# Binder positions on a Bacteroidales flavodoxin, swap by swap

The target is a flavodoxin from Bacteroidales, and the sequence may be only one domain of it.

Target: MVYHARNLFLREKRGCAPSLARNTSERGADVFEIVAEKSYDMPYSELIKVAQAEKKSGELPAFKGSISNIGEYDVIFIGGPIWWGTYPQVMFSFFKKHDLNGKTLIPFTTHEGSGLASTVEDVKKQYPRAKVTGAFAIYGHEVRTEKAKVVKWLKGLGY

Starting binder, a 76-residue minibinder: NDGEKFLIAYMLPAGDGELHDTDPEERERRAERNIEIYREYLRERGLDPSLVSSASPAAMFAMLQAVRAIAEVLAQ

The two are predicted to dock like this:
């Protein structure tokens, strides 16, 4: 039986999750997980072909849910893995559904060697009237030390 | 006082985290590292290491840890 790391991690950290309720004096954040309606739970050799086909065709796979109050946010951190040199196509479905022009967008990635790849450029193309800044790349195999690097990055942005 | 309002929108990695034409030896090294990282995580929680299915847990942890770190800093 395949056991999803997401479910295990969330169960173990559920009671320690930071408050997601916004407060103007505390600078809290809301969190939205972009989950594709299709499954990517498959062998790596199959997954790279599915992802490549999505990118080549420009397919915009559907995702679960939506954010009805997207207009209320001033700053949006946008995070995802690198699939064939940019974000997965399902994230571009999210971008198409939500007009983020006029906002500050802060991209970040998890990667195994490609860093940011084309993500910043592609977000700028999607939202030509957004302020895209402060991007950060997270090496996926350094899970224990990457938290300190993320905190340092955020402090460098003024947070 | 009118502080900025923040959203963190993210997608979890799948597979071993990054998808491209990967040298088979590099892919095997990444898978071994991810398995070792995840087995240690499970042992720390008293969970059975055989529950892990592949290398994707490490990249998922990296993303989730980053999301939590951002939220924690912004909540201060």
């Amino acid at each position: 039986m395949v056991y999803h790391a997401r479910n295990l991690f969330l169960r173990e950290k559920r009671g320690c999750a930071p408050s997601l309720a916004r407060n103007t004096s505390e600078r809290g954040a809301d969190v939205f997980e972009i989950v594709a309606e299709k499954s990517y739970d498959m062998p790596y050799s199959e997954l790279i072909k599915v992802a490549q086909a999505e990118k080549k065709s420009g397919e915009l796979p559907a995702f679960k849910g939506s954010i009805s109050n997207i207009g209320e946010y001033d700053v949006i951190f946008i995070g995802g893995p690198i699939w064939w040199g940019t974000y997965p196509q399902v994230m571009f479905s999210f971008f198409k559904k939500h007009d983020l022009n006029g906002k500050t967008l802060i991209p970040f990635t998890t990667h195994e060697g490609s860093g940011l790849a084309s993500t910043v450029e592609d977000v700028k193309k999607q939202y030509p009237r957004a302020k895209v800044t402060g991007a950060f790349a997270i090496y996926g195999h350094e899970v224990r030390t990457e938290k300190a690097k993320v905190v340092k990055w955020l402090k460098g942005l003024g947070y | 006082n009118d502080g900025e309002k923040f959203l963190i929108a993210y997608m979890l990695p799948a597979g071993d985290g990054e998808l491209h034409d990967t040298d088979p030896e590099e892919r095997e090294r990444r898978a071994e590292r991810n398995i070792e990282i995840y087995r240690e995580y499970l042992r720390e929680r008293g969970l059975d290491p055989s529950l892990v299915s592949s290398a994707s847990p490490a990249a998922m942890f990296a993303m989730l840890q980053a999301v939590r770190a951002i939220a924690e800093v912004l909540a201060q």

All structures and binding effects here were computed by models, not measured at the bench, so treat them as predictions.

## The start of helix 2 and the loop after strand 1

The first mutant carried M60H. M60 sits near the start of the binder's helix 2, where its side chain packed against the target's A5 and little else. Owing to M60H, the complex was predicted to stay intact as before. H60 made no steady contact with the target, while the backbone of the binder's G17 picked up a hydrogen bond to the target's T110. The likely reason for the flat result is that M60 had only one contact to lose. M60H was not carried forward.

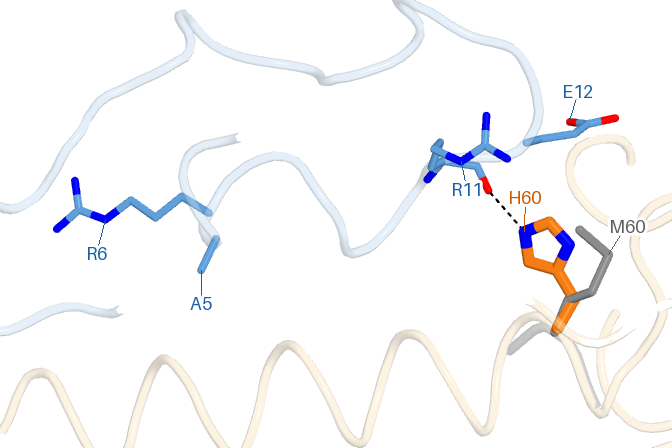
M60H, with the old side chain in gray, the new one in orange and the target's A5, R6, R11 and E12 in blue. Here and below, any dashes link polar atoms that lie close in one sampled model; a bond that most other predictions lack is treated as absent in the text.

The second mutant, G17N, changed the loop that follows strand 1. G17 has no side chain, and it only grazed the target's P81 and I82. The interface with the target after G17N was predicted to be plausibly more stable. N17 paired backbone to backbone with the target's I82, its side chain hydrogen-bonded to T110, and it packed against T110, H111 and G140. A few contacts made by the binder's Y10 and M11 were lost. The gain probably came from putting a polar side chain where there had been none, next to polar partners. G17N became part of the baseline.

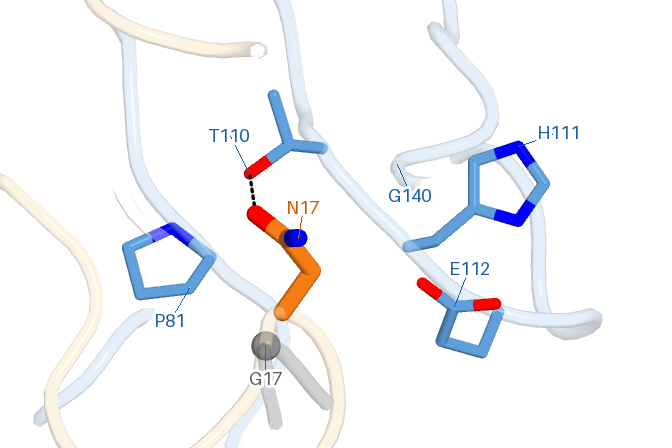
G17N beside the target's P81, T110, H111, E112 and G140.

## Strand 1 and the two ends of the helices

Next came a double mutant, K5A with P57Q. K5 is at the start of strand 1, where it packed on the target's E72 and Y73 and made backbone hydrogen bonds with D74 and V75. P57, at the start of helix 2, packed on the target's H4 and A5. Regarding the target, the K5A and P57Q variant was predicted to be a worse binder than the baseline. The whole pose shifted: A5 now packed on F32 and Y73 and paired with V75 and F77, while Q57 made only slight contact with M1. Losing a long, positively charged side chain near E72 may have contributed, but with two swaps and a moved pose, neither can be blamed alone. The baseline kept K5 and P57.

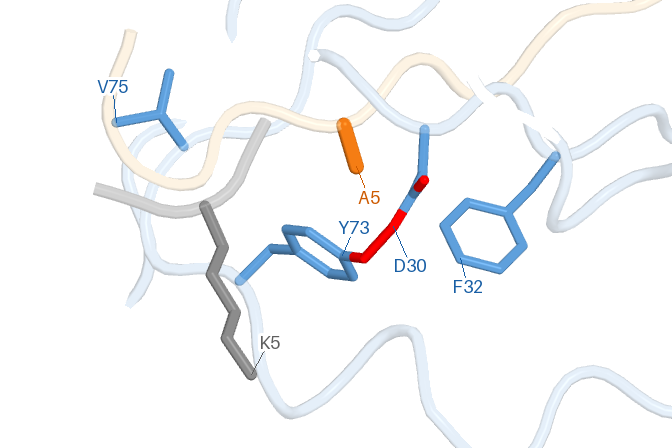
K5A, with the old binder laid onto the new pose, near the target's D30, F32, Y73 and V75.

L7A trimmed a side chain in the middle of strand 1. L7 packed on the target's D30, V31, I67, Y73 and I76, and its backbone paired with V75 and F77. Consider L7A: relative to the baseline, the affinity of this binder for the target was predicted to be neither raised nor lowered. A7 kept the packing on Y73 and I76 and both backbone partners, but lost touch with D30, V31 and I67. Perhaps the retained backbone pairing matters more here than the extra bulk. L7 stayed in the baseline.

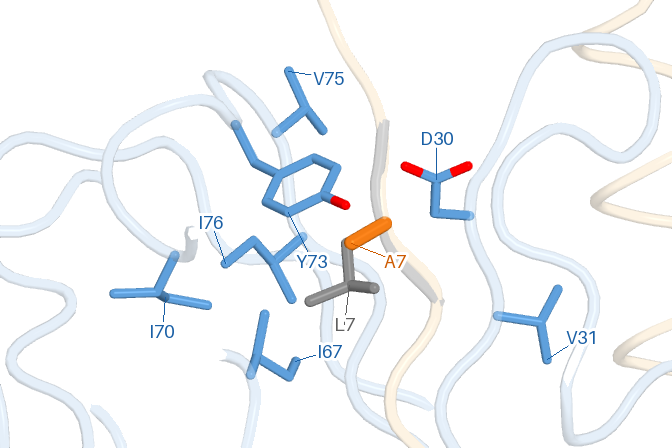
L7A near the target's D30, V31, I67, I70, Y73, V75 and I76.

The following mutant paired I37V, in helix 1, with L47I, in the loop just after that helix. I37 packed on the target's H141 and V143, while L47 had no steady contact in the baseline. Owing to I37V and L47I, the complex was predicted to strengthen. V37 kept H141 and swapped V143 for R144, and I47 now packed on L8 and E12. At the binder's other end, N1 gained a side-chain hydrogen bond to the backbone of the target's G158. The new contacts at position 47 fit the improvement, but the two swaps were never separated, so the credit is shared. Both were carried forward with G17N.

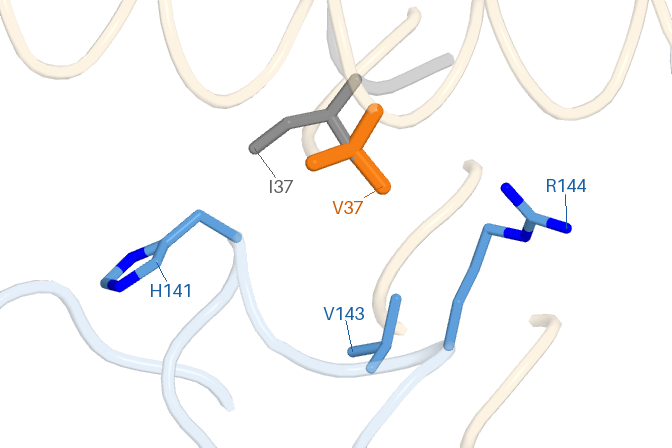
I37V near the target's H141, V143 and R144.

## The target-facing side of helix 2

L74Y changed a residue near the end of helix 2, where L74 packed on the target's F77 and Y159. The interface with the target after L74Y was predicted to be plausibly as stable as before. Y74 kept both aromatic neighbors and added A29. Elsewhere, the binder's I70 traded the target's W153 for F136. A tyrosine ring is still largely nonpolar, which may be why this spot accepted it. The baseline kept L74.

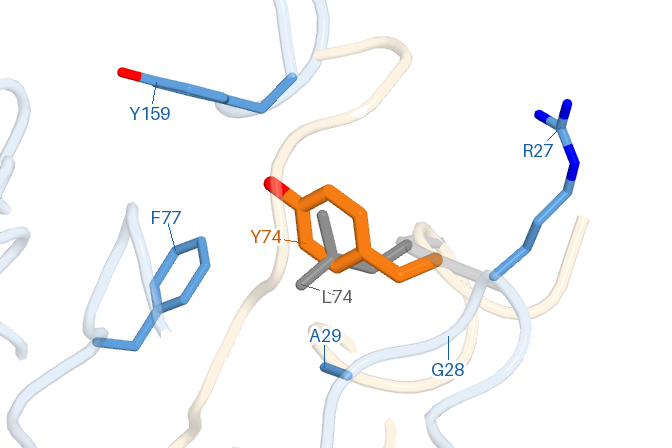
L74Y near the target's R27, G28, A29, F77 and Y159.

L64I came next, also on helix 2, where L64 packed on the target's F9. Regarding the target, the L64I variant was predicted to be as good a binder as the baseline. I64 had no steady contact at all, and the binder's R45 gave up its salt bridge with the target's E12 and ended up near R144, which carries the same charge. Those changes look unfavorable, so the contacts don't explain the neutral result. L64 stayed.

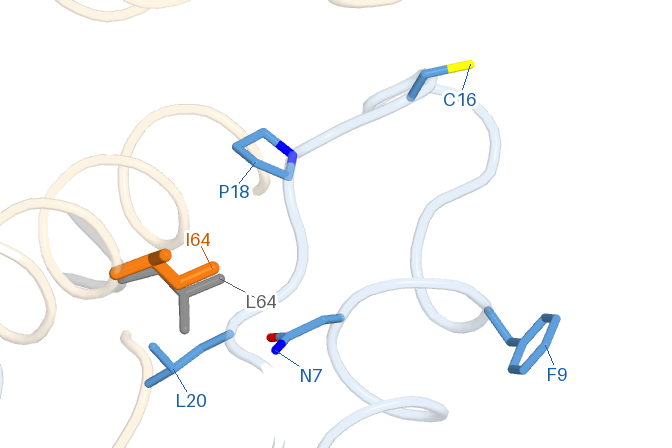
L64I near the target's N7, F9, C16, P18 and L20.

## The loop leading into helix 1

D21P hit the loop between strand 1 and helix 1, where D21 packed on the target's W84. Consider D21P: relative to the baseline, the affinity of this binder for the target was predicted to be lowered. P21 still packed on W84, so the local contact survived. The losses were in helix 1, where R33 dropped its salt bridge with the target's E112 and N34 lost its hydrogen bonds to E112 and the backbone of H141. Losing those polar contacts is the likeliest reason. D21 was retained.

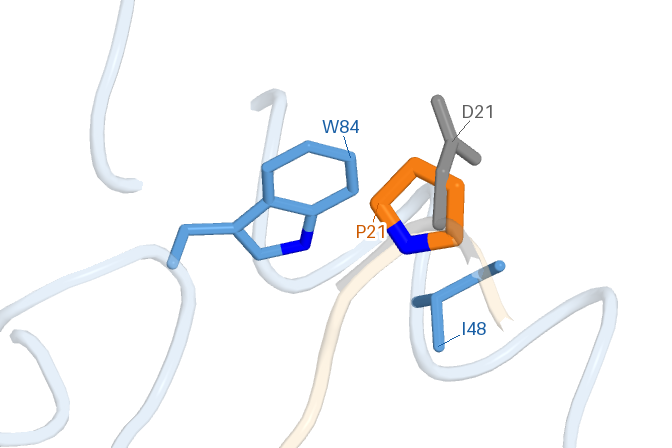
D21P near the target's I48 and W84.

E18V sits in the same loop. The side chain of E18 hydrogen-bonded to the backbones of the target's E112, G113 and S114 and to the S114 side chain, while E18's own backbone bonded to Y44. Owing to E18V, the complex was predicted to weaken. V18 kept the backbone bond to Y44 and the packing on I82 and E112, but every side-chain hydrogen bond was gone. Valine's side chain can't form hydrogen bonds, which fits the outcome. E18 stayed in the baseline.

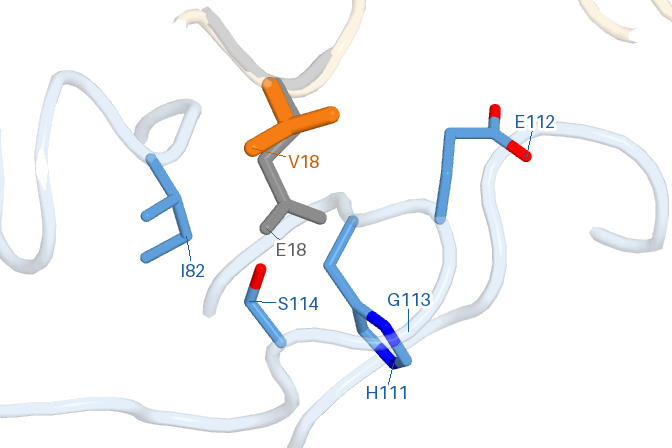
E18V near the target's I82, H111, E112, G113 and S114.

Another double mutant combined M11P, at the end of strand 1, with D21P. M11 paired backbone to backbone with the target's G79 and packed on W83, P88, V90 and M91, while D21 again packed on W84. The interface with the target after M11P and D21P was predicted to be plausibly less stable. P11 lost the G79 pairing along with W83, P88 and V90, keeping M91 and adding G80 and P81. P21 still packed on W84. Proline's backbone lacks the hydrogen that other residues can use for bonding, which may explain the broken pairing. D21P had already been predicted to hurt by itself, though, so the share due to M11P is unknown. Neither swap was kept.

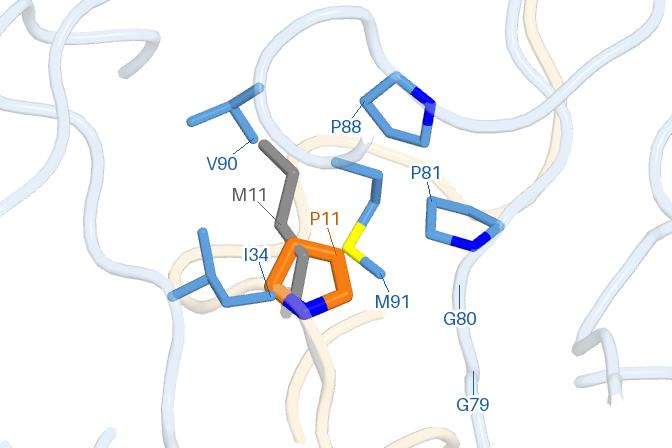
M11P near the target's I34, G79, G80, P81, P88, V90 and M91.

## The core of strand 1 and the polar side of helix 1

The next mutant joined A9E, in strand 1, with F61I, in helix 2. A9 paired backbone to backbone with the target's F77 and G79 and packed on F94, while F61 packed on V143 and R144. Regarding the target, the A9E and F61I variant was predicted to be a worse binder than the baseline. E9 kept both backbone partners but now lay against I76, I78 and F94, and I61 made only slight contact with A5. A charged side chain among greasy residues is a plausible cost, as is the lost packing at 61, and this pair can't separate them. A9 and F61 stayed.

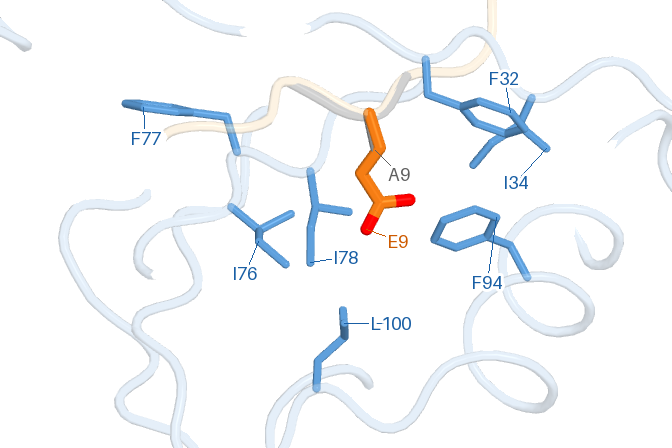
A9E near the target's F32, I34, I76, F77, I78, F94 and L100.

N34Y, in helix 1, was then tried with I70W, in helix 2. N34 hydrogen-bonded to the target's E112 and to the backbone of H141, while I70 packed on F77, F108, W153 and L154. Consider N34Y and I70W: relative to the baseline, the affinity of this binder for the target was predicted to be lowered. Y34 packed on E112, G140 and H141 without those hydrogen bonds, and the neighboring R33 lost its salt bridge with E112. W70 kept all its old contacts and added F136 and V150. The lost polar contacts around 34 are the likelier cause, but the pair was not split. Both original residues stayed.

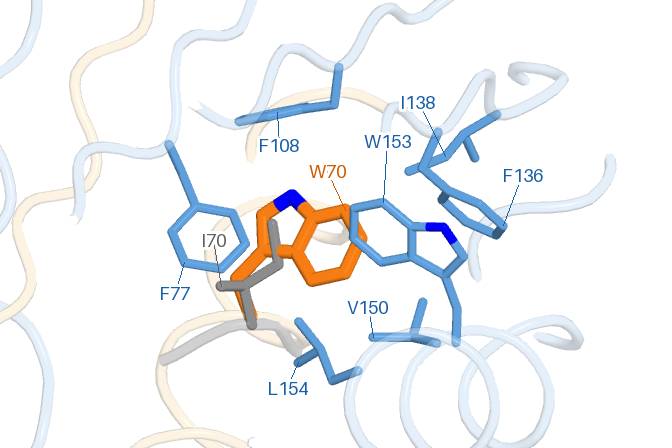
I70W near the target's F77, F108, F136, I138, V150, W153 and L154.

I8V was a small trim in strand 1. I8 packed on the target's A29, V31, F77 and F108, and its backbone paired with D30 and F32. Owing to I8V, the complex was predicted to weaken. V8 kept the backbone pairing and the contacts with F77 and F108 but no longer packed on A29 or V31. Valine is slightly smaller than isoleucine, so it probably fills this nonpolar spot less well. I8 was retained.

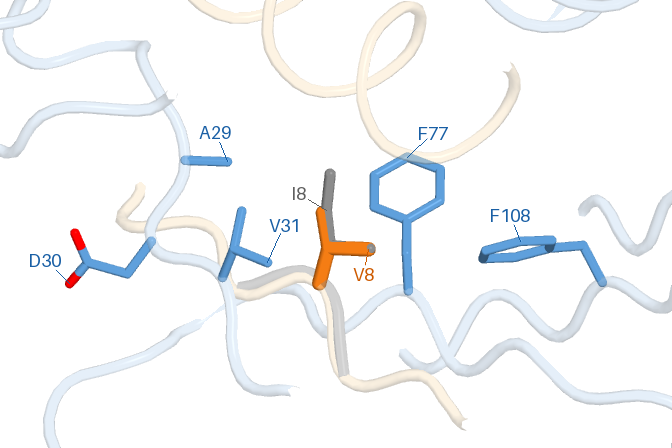
I8V near the target's A29, D30, V31, F77 and F108.

R33F changed helix 1 where R33 formed a salt bridge with the target's E112, hydrogen-bonded to H141 and packed on it. The interface with the target after R33F was predicted to be plausibly less stable. F33 still packed on H141, but the salt bridge and the hydrogen bond were gone. Phenylalanine has no charge to offer E112, which is the simplest explanation. R33 stayed.

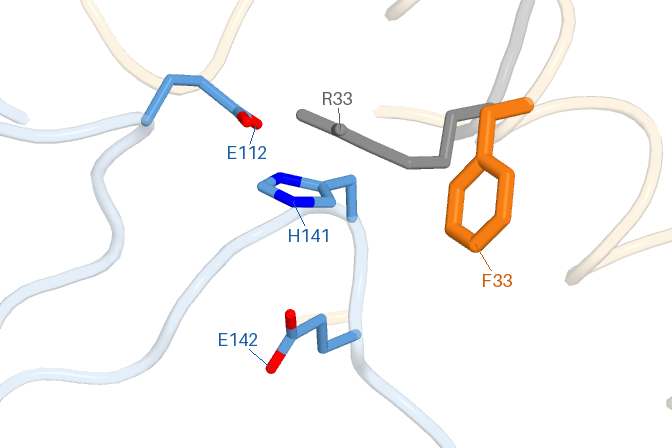
R33F near the target's E112, H141 and E142.

## Position 9 with a different partner, and the loop at 17

A9E returned, this time with F61Y. The baseline contacts were the same: A9 paired with the target's F77 and G79 and touched F94, and F61 packed on V143 and R144. Regarding the target, the A9E and F61Y variant was predicted to be a worse binder than the baseline. E9 again kept its backbone pairing and lay against I76, I78 and F94, while Y61 made only glancing contact with F9, V143 and R144. A buried charge at 9 would fit both A9E mutants, but F61 changed each time too, so the doubt remains. Neither swap was kept.

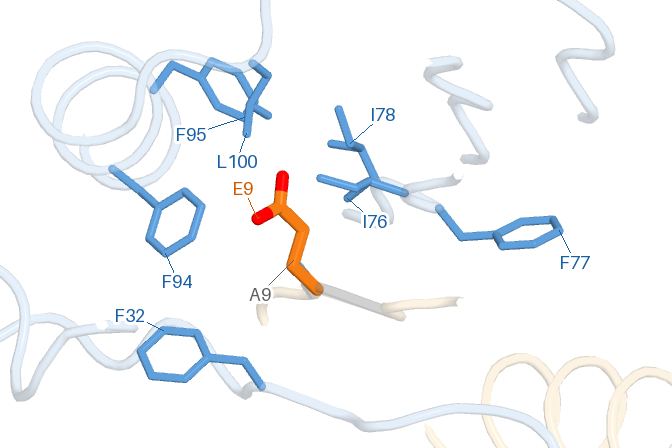
A9E, from the mutant with F61Y, near the target's F32, I76, F77, I78, F94, F95 and L100.

The last mutant paired N17D with V52S, a loop residue with no steady target contact. By this stage N17 paired with the backbone of the target's I82, its side chain hydrogen-bonded to T110 and E112, and it packed on T110, H111 and E112. Consider N17D and V52S: relative to the baseline, the affinity of this binder for the target was predicted to be greatly lowered. D17 kept the I82 pairing and gained a hydrogen bond to the backbone of G140, but lost those to T110 and E112. S52 still touched nothing. Aspartate's negative charge close to that of E112 is a likely cause, though V52S was not tested alone.

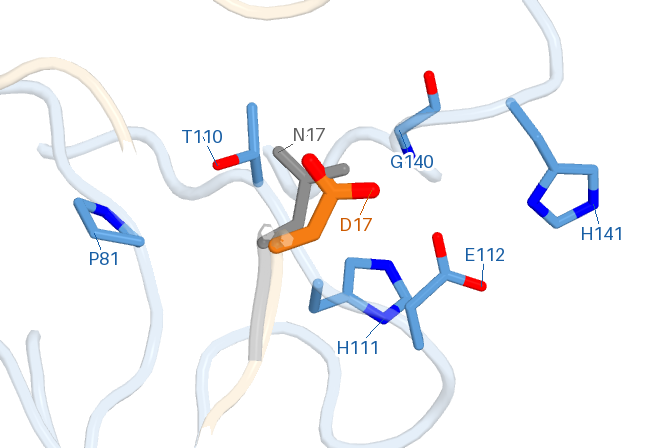
N17D near the target's P81, T110, H111, E112, G140 and H141.

The best design overall was therefore the baseline carrying G17N, I37V and L47I, predicted to bind far better than the starting binder.

Final binder: NDGEKFLIAYMLPAGDNELHDTDPEERERRAERNIEVYREYLRERGIDPSLVSSASPAAMFAMLQAVRAIAEVLAQ

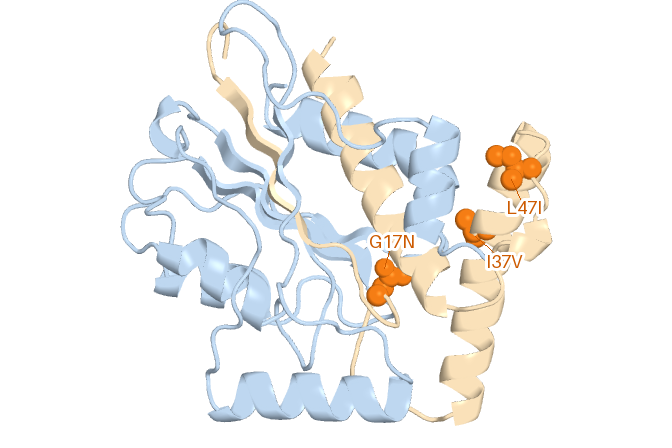
The whole final complex, with the target in pale blue, the binder in pale orange and the side chains that differ from the start as orange spheres.

## What this flavodoxin wants from a binder

The predictions favor a binder strand that pairs along its backbone with two stretches of the target, D30 to I34 and D74 to G79. On that strand, position 8 wants a full-sized nonpolar side chain, since even valine was predicted to cost something, while position 7 tolerated alanine. Small, uncharged alanine looks safest at 9, with the caveat that glutamate was only tried alongside changes at 61. Keeping K5 and M11 is sensible, but their swaps were also tested only in company.

The loop after the strand needs polar side chains that suit the region from T110 to S114. Asparagine at 17 was favored over glycine, and also over aspartate, though that comparison included V52S. Glutamate at 18 was favored over valine. Avoid proline at 21.

On helix 1, keep arginine at 33 to face E112, and preferably asparagine at 34. Valine at 37 and isoleucine at 47 were favored as a pair. Helix 2 supplies mostly nonpolar packing, and positions 60, 64 and 74 tolerated the swaps tried there. F61 and I70 are best left alone until their swaps are tested singly.

Above all, the predictions warn against placing negative charge beside E112 and against giving up the polar contacts around E112 and H141.